# Shaping a nanobody against a DUF2007 domain

The target is a DUF2007 domain-containing protein from Bacillota, possibly one domain of it: MSGDEKGNRPVVIASFLDPNEAHIFRGMLESEGIEAFVYHERSATIMPITISGVQVAVREKDLDIARSLLEEIRSG

The starting binder is a nanobody (VHH): QVQLQESGGGLVQAGGSLRLSCAASGTSVSTNTMGWYRQAPGKEREFVAAINTDGSTLYADSVKGRFTISRDNAKNTVYLQMNSLKPEDTAVYYCAVIRLGPTLRGFYYYWGQGTQVTVSS

The site centers on a target helix presenting hydrophobic I24, F25 and M28, with polar E21, S31 and E32 at the edges. Neighboring F16 lies on a strand and L70 on another helix. The binder approaches mainly through CDR2 and CDR3.

All structures and outcomes here are computed predictions, untested by experiment. Each round makes one or two swaps in the template, the best design so far. Numbering is sequential along each chain and follows no antibody scheme.

## Round 1: L100->V

L100, in the binder's CDR3, packs against target F25, M28 and L70. Taken on its own, the swap to valine appears to favor predicted binding, and it enters the template. V100 keeps F25 and M28 but gives up L70. The contacts do not explain the gain.

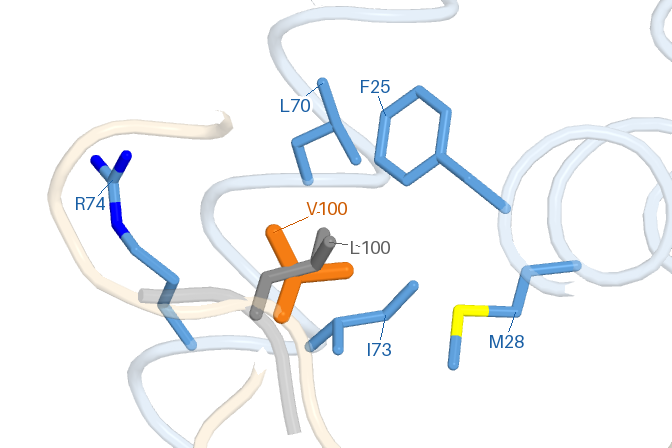
L100->V near target F25, M28 and L70, with the old side chain gray, the new one orange and target residues blue. These views use one predicted model apiece and draw its polar contacts as dashes; a bond that most other predictions lack is treated as absent in the text.

## Round 2: D54->E and P102->E

In CDR2, D54 touches and hydrogen-bonds to target S31; in CDR3, the P102 backbone bonds to target R74. The predicted effect of two glutamates, judged against the template, is a large reduction in binding. No reliable pose emerges. Extra negative charge may suit this acidic target poorly, and losing proline may loosen the loop, but neither swap is isolated.

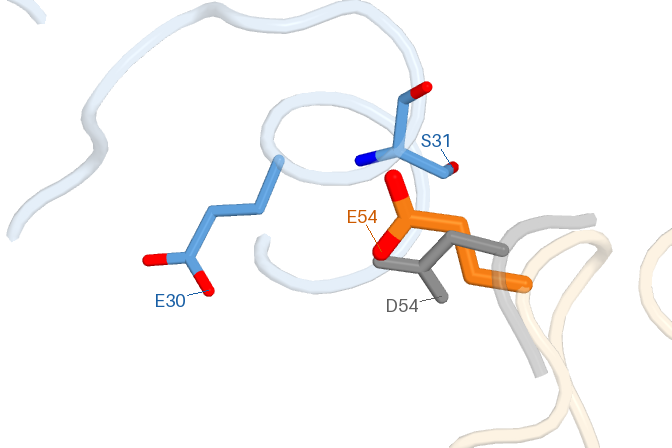
D54->E beside target E30 and S31.

## Round 3: T53->H

T53, in CDR2, only grazes target S31. In silico, histidine here should lower affinity. H53 rests against S31 and hydrogen-bonds to it and to target E32, while binder D54 loses its own bond to S31. The new bonds perhaps fail to repay the disturbance to the loop.

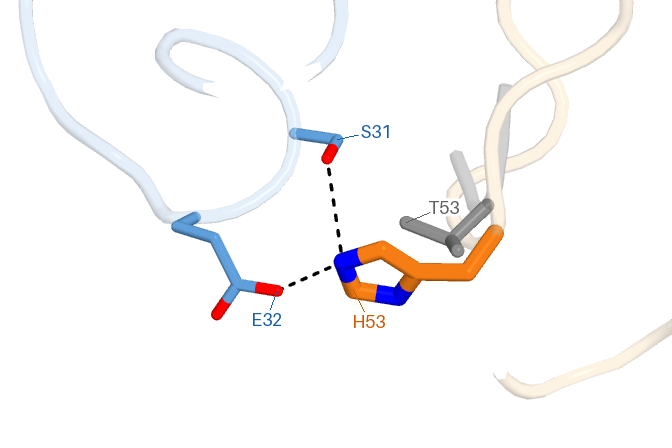
T53->H beside target S31 and E32.

## Round 4: L58->F

L58, in CDR2, lies against target N20, H23 and I24. With phenylalanine, the modelled interaction is disfavored. F58 keeps H23 and I24, but the pose shifts: binder Y37 gains a bond to target E21, while binder N52 and D54 lose their hold on target G27 and S31. The rigid ring probably fits only by moving the binder.

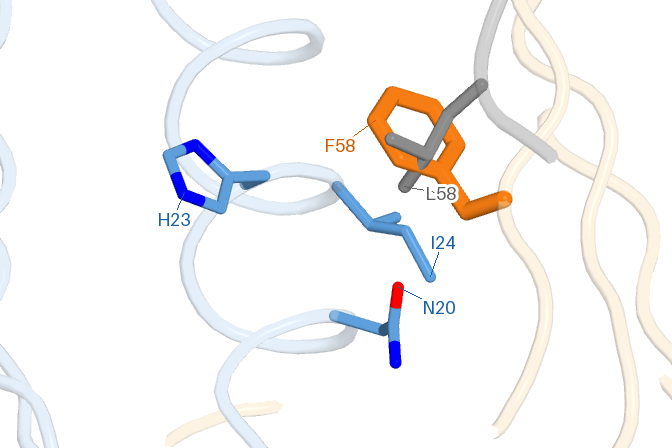
L58->F near target N20, H23 and I24.

## Round 5: L104->S

L104, in CDR3, packs against target L70. The swap to serine is likely a setback for predicted binding. S104 merely brushes target I13, A14, S15 and L70, and seems too short to replace the lost packing with any firm interaction.

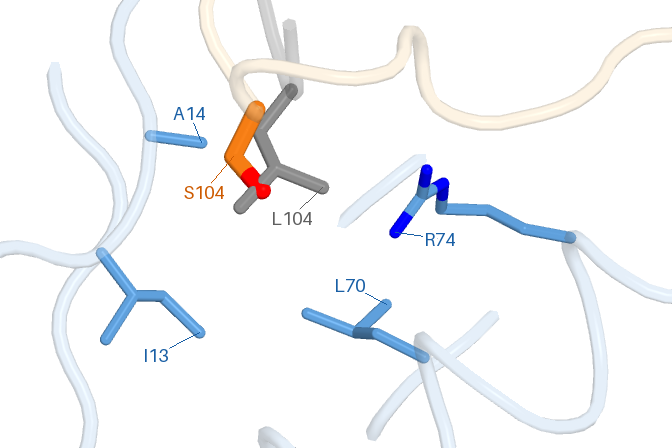
L104->S near target I13, A14, L70 and R74.

## Round 6: G101->H

G101, in CDR3, makes only glancing contact with target R74. By itself, histidine appears to disfavor predicted binding. Its contact is equally faint, although binder T53 gains a bond to target S31 and binder P102 settles against R74. These changes do not account for the loss; the loop may need glycine's flexibility.

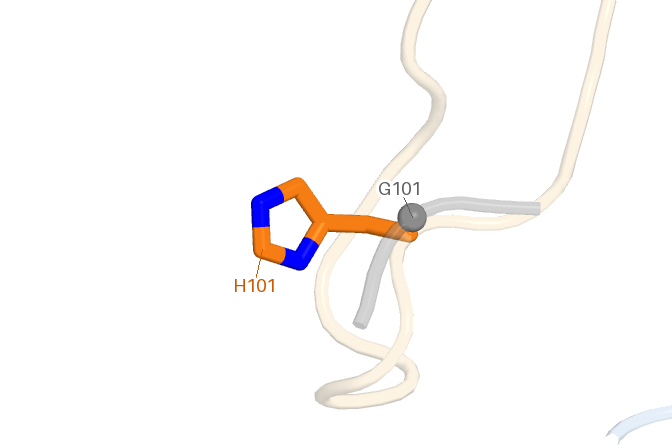
G101->H, with no target residue close enough to draw.

## Round 7: Y109->N

Y109, in CDR3, hydrogen-bonds to target E21. The computed effect of asparagine is a reduction in binding. N109 has no lasting contact with the target. It can donate hydrogen bonds too, but presumably lacks tyrosine's reach.

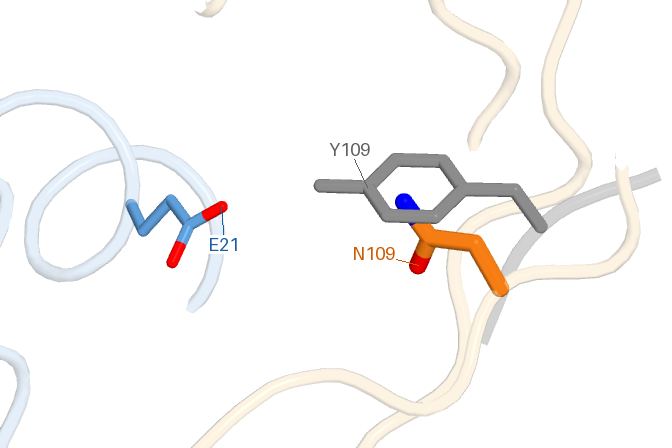
Y109->N near target E21.

## Round 8: A50->Y and F107->K

A50, in CDR2, touches target I24, while F107, in CDR3, covers target F16, E21, I24, F25 and M28. In silico, this pair should lower affinity sharply. The complex has no dependable pose. Tyrosine may crowd I24, or lysine may bury a charge in the hydrophobic patch, and either could suffice.

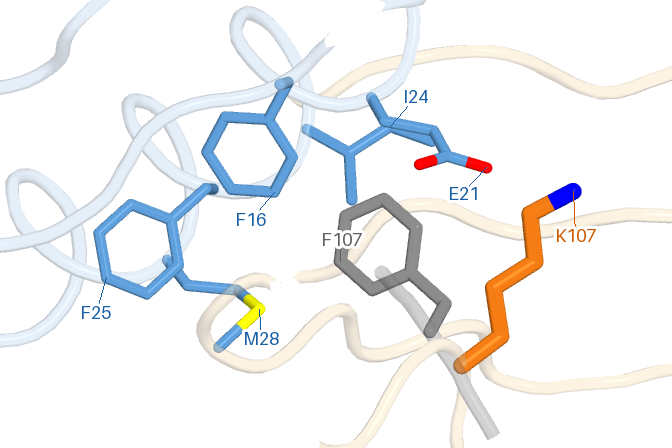
F107->K among target F16, E21, I24, F25 and M28.

## Round 9: T53->S

Binder T53 is still in marginal contact with target S31. With serine in its place, the predicted interaction is disfavored. S53 skims target S31 and E32 without gripping either. The contacts offer no clear reason, though threonine's methyl group may help shape CDR2.

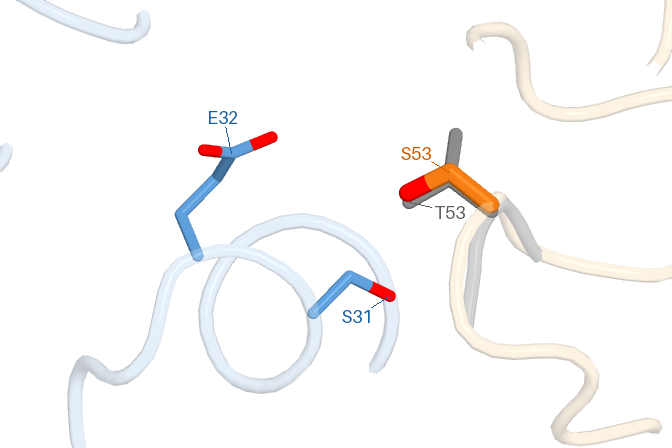
T53->S beside target S31 and E32.

## Round 10: D54->H

Binder D54 both touches target S31 and hydrogen-bonds to it. Histidine is likely a step backward for modelled binding. H54 keeps the touch but loses the bond, and binder N52 leaves target G27. The compact aspartate may seat this turn better.

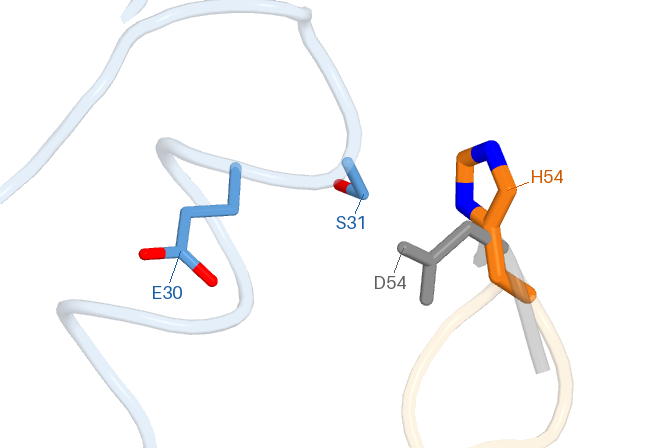
D54->H beside target E30 and S31.

## Round 11: R99->T and F107->V

In CDR3, R99 grazes target I73 and G76, and F107 spans the patch around target F16, I24 and F25. Taken together, the swaps appear to disfavor predicted binding strongly. No trustworthy pose results. Valine may underfill the patch, but the simultaneous loss of a positive charge prevents assigning the cause.

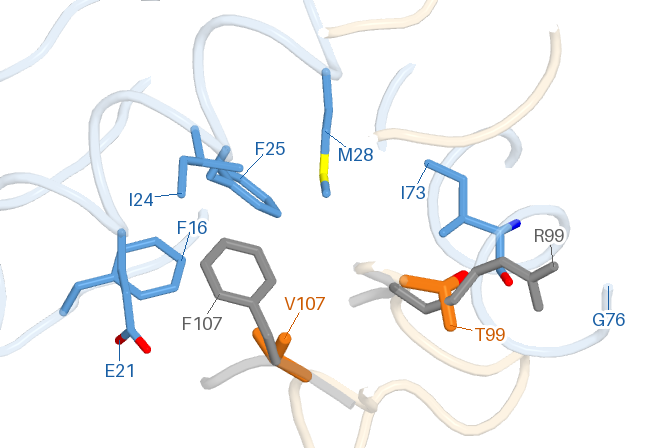
F107->V and R99->T, laid onto the earlier pose, near target F16, I24, F25, I73 and G76.

## Round 12: V100->Y

Binder V100 rests on target F25 and M28. The predicted effect of tyrosine on binding is about neutral, and the template keeps valine. Y100 meets target F16, F25 and L70 but leaves M28, and binder L104 loses L70. The gains and losses seem to cancel, so size alone does not govern this position.

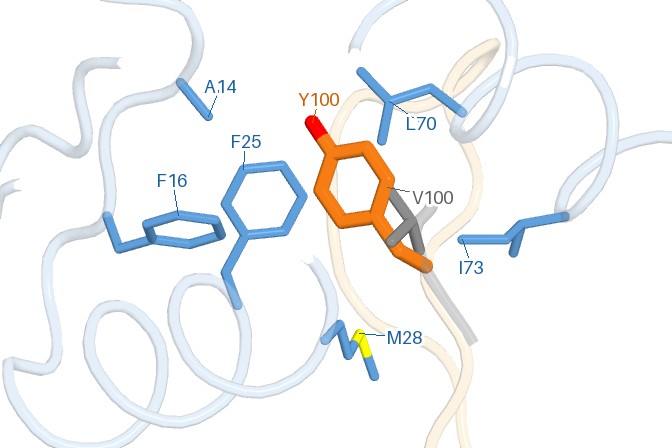
V100->Y among target F16, F25, M28 and L70.

## Round 13: L58->N

Binder L58 contacts target N20, H23 and I24. In silico, asparagine should weaken affinity. N58 retains only I24, binder I98 loses that same residue, and binder D54 loses its bond to target S31. Together with round 4, this suggests that the spot prefers a medium-sized aliphatic side chain.

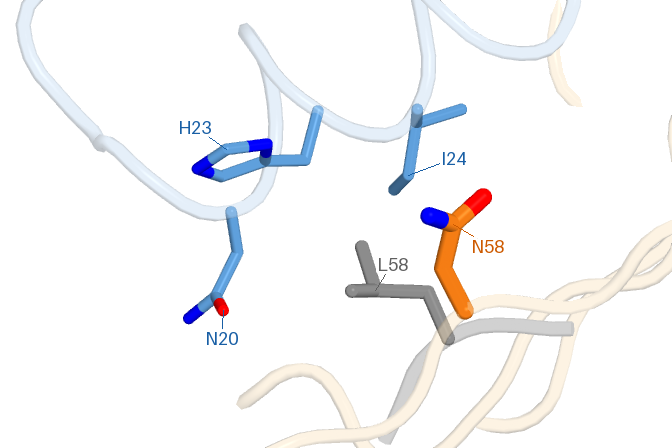
L58->N near target N20, H23 and I24.

## Round 14: N52->D and I98->L

N52, in CDR2, lies over target G27, and I98, in CDR3, packs against target I24 and M28. Under this variant, the computed interaction is heavily disfavored, with no convincing pose. Both swaps look conservative, yet one puts a charge against the helix and the other moves a branch in a packed side chain. Either could be responsible.

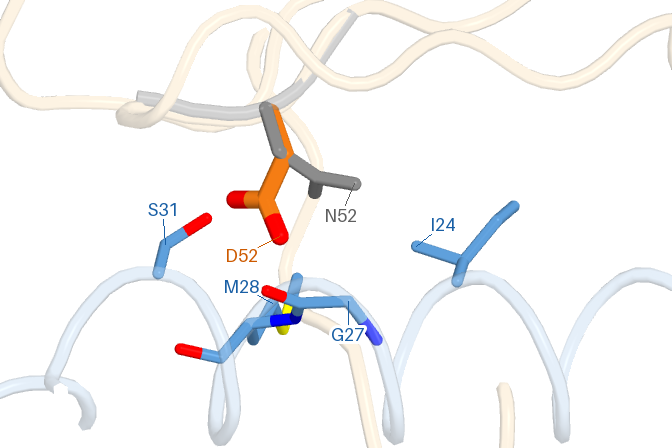
N52->D, laid onto the earlier pose, near target I24, G27, M28 and S31.

## Round 15: T103->S

T103, in CDR3, has no persistent contact with the target. Serine is likely an improvement in predicted binding, and it joins V100 in the template. S103 makes no steady contact either, but binder L104 now reaches target R67. The benefit is probably indirect, through the shape of the loop.

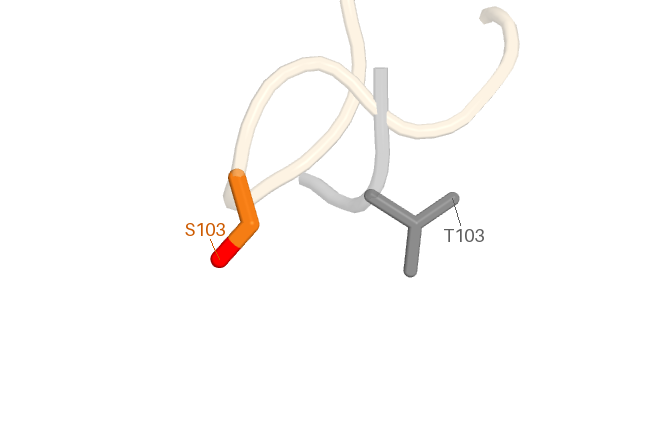
T103->S, with no target residue near enough to show.

## Round 16: T53->R and F107->L

Binder T53 brushes target S31 and E32, while binder F107 covers target F16, E21, I24, F25 and M28. As a pair, the swaps appear to favor predicted binding, and both are carried forward.

R53 forms a salt bridge with E32, and L107 keeps all of phenylalanine's partners except F25. Binder V100 gains target I73 and R74, and binder L104 trades target I13 for E71. Arginine offers a long reach and a full charge that histidine and serine lack, while leucine stays hydrophobic. How the credit divides is unknown.

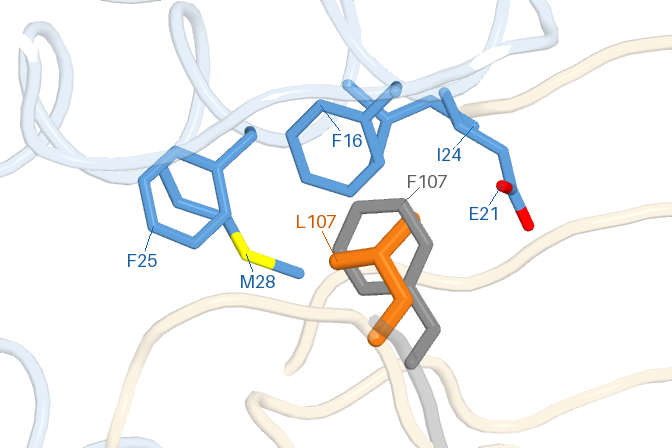
F107->L among target F16, E21, I24, F25 and M28.

## Round 17: N52->Y and L104->N

Binder N52 touches target G27, and binder L104 now packs against target R67, L70, E71 and R74. The modelled effect of the pair is an improvement in binding, and the template takes both.

Y52 lies across target G27, M28 and S31 and hydrogen-bonds to the backbone of target I24; glycine's lack of a side chain plausibly leaves room for the ring. N104 bonds to target R74 and the I13 backbone, pairs its own backbone with target S15, and packs against target A14 and L70. Its amide seems to bridge groups that serine could not.

Elsewhere, binder R53 adds a salt bridge to target E72, and binder R99 and V100 engage target I73 through packing and a backbone bond, respectively. These gains apparently outweigh the binder's lost contacts: F47 with target N20, V100 with target R74, and the D54 bond to target S31. Neither swap can be credited alone.

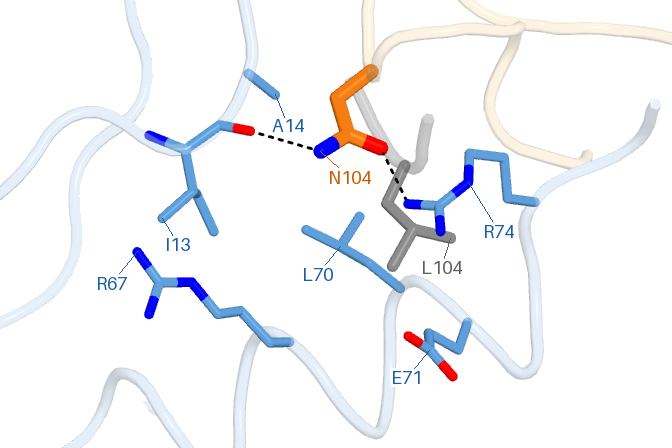
L104->N near target I13, A14, L70 and R74.

## Round 18: G106->L

G106, in CDR3, forms a backbone-to-backbone hydrogen bond with target S15. In silico, leucine should reduce affinity. The bond disappears, and L106 only skims target F16 and E21. Binder V100 gains target M28 but loses target L70 and I73, and binder R99 also leaves I73. A side chain here probably keeps the loop from lying close to the strand.

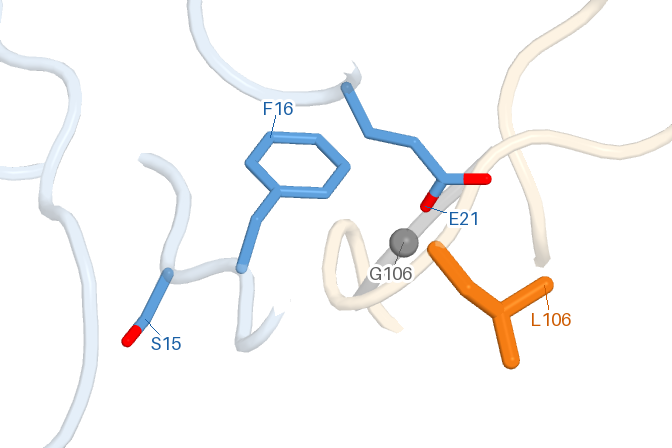
G106->L near target S15, F16 and E21.

## Round 19: G106->P

Binder G106 again starts with its backbone bonded to target S15. With proline, the predicted interaction is strongly disfavored. P106 packs against target A14 and F16, but the bond is gone. Despite new packing by binder R53 and V100, R53 loses its bridge to target E72, and binder I98 and R99 lose target M28 and I73. Proline has no backbone NH and restricts the chain, which likely prevents the strand pairing.

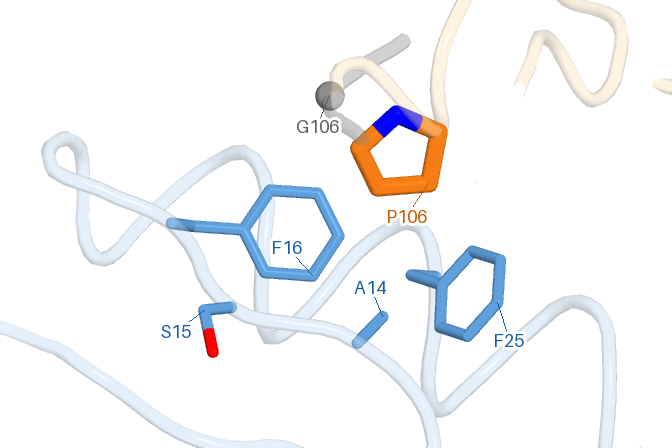
G106->P, with the old binder laid onto the new pose, near target A14, S15, F16 and F25.

## The resulting design

The best design is the template from round 17, carrying N52->Y, T53->R, L100->V, T103->S, L104->N and F107->L. It is predicted to bind far better than the start, with a confidently modelled interface.

Its sequence is: QVQLQESGGGLVQAGGSLRLSCAASGTSVSTNTMGWYRQAPGKEREFVAAIYRDGSTLYADSVKGRFTISRDNAKNTVYLQMNSLKPEDTAVYYCAVIRVGPSNRGLYYYWGQGTQVTVSS

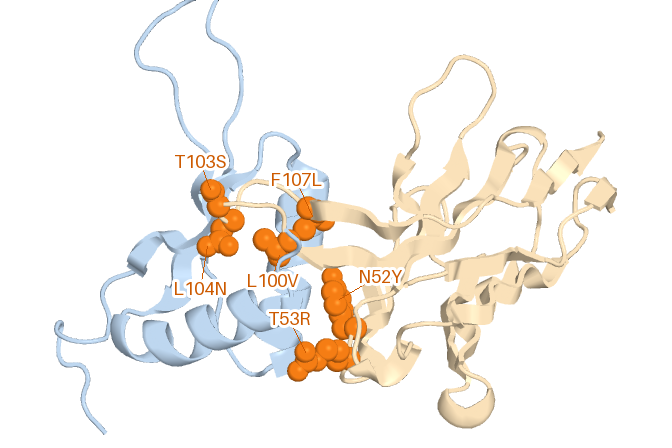
The final complex, with the target pale blue, the binder pale orange and the changed side chains as orange spheres.

## What the target wants from a binder

The predictions favor hydrophobic cover for target F16, I24, F25 and M28, supplied chiefly by binder L58, I98, V100 and L107. Position 100 accepts valine or tyrosine, and 107 works with phenylalanine or leucine, whereas 58 prefers leucine to both alternatives tried.

Around that core, they favor polar groups with enough reach. Binder Y109 bonds to target E21, R53 meets target E32 and E72, Y52 lies along the helix, and N104 links the strand to target R74. Support for the last three comes from paired swaps. The models also favor glycine at binder 106 for backbone pairing with target S15, glycine at 101, serine at 103 and aspartate at 54.

They argue against side chains at 106, above all proline, and against shortening 109 or putting serine at 53 or 104. Added acidic residues, and lysine or valine at 107, are also suspect, although these were tested only in pairs.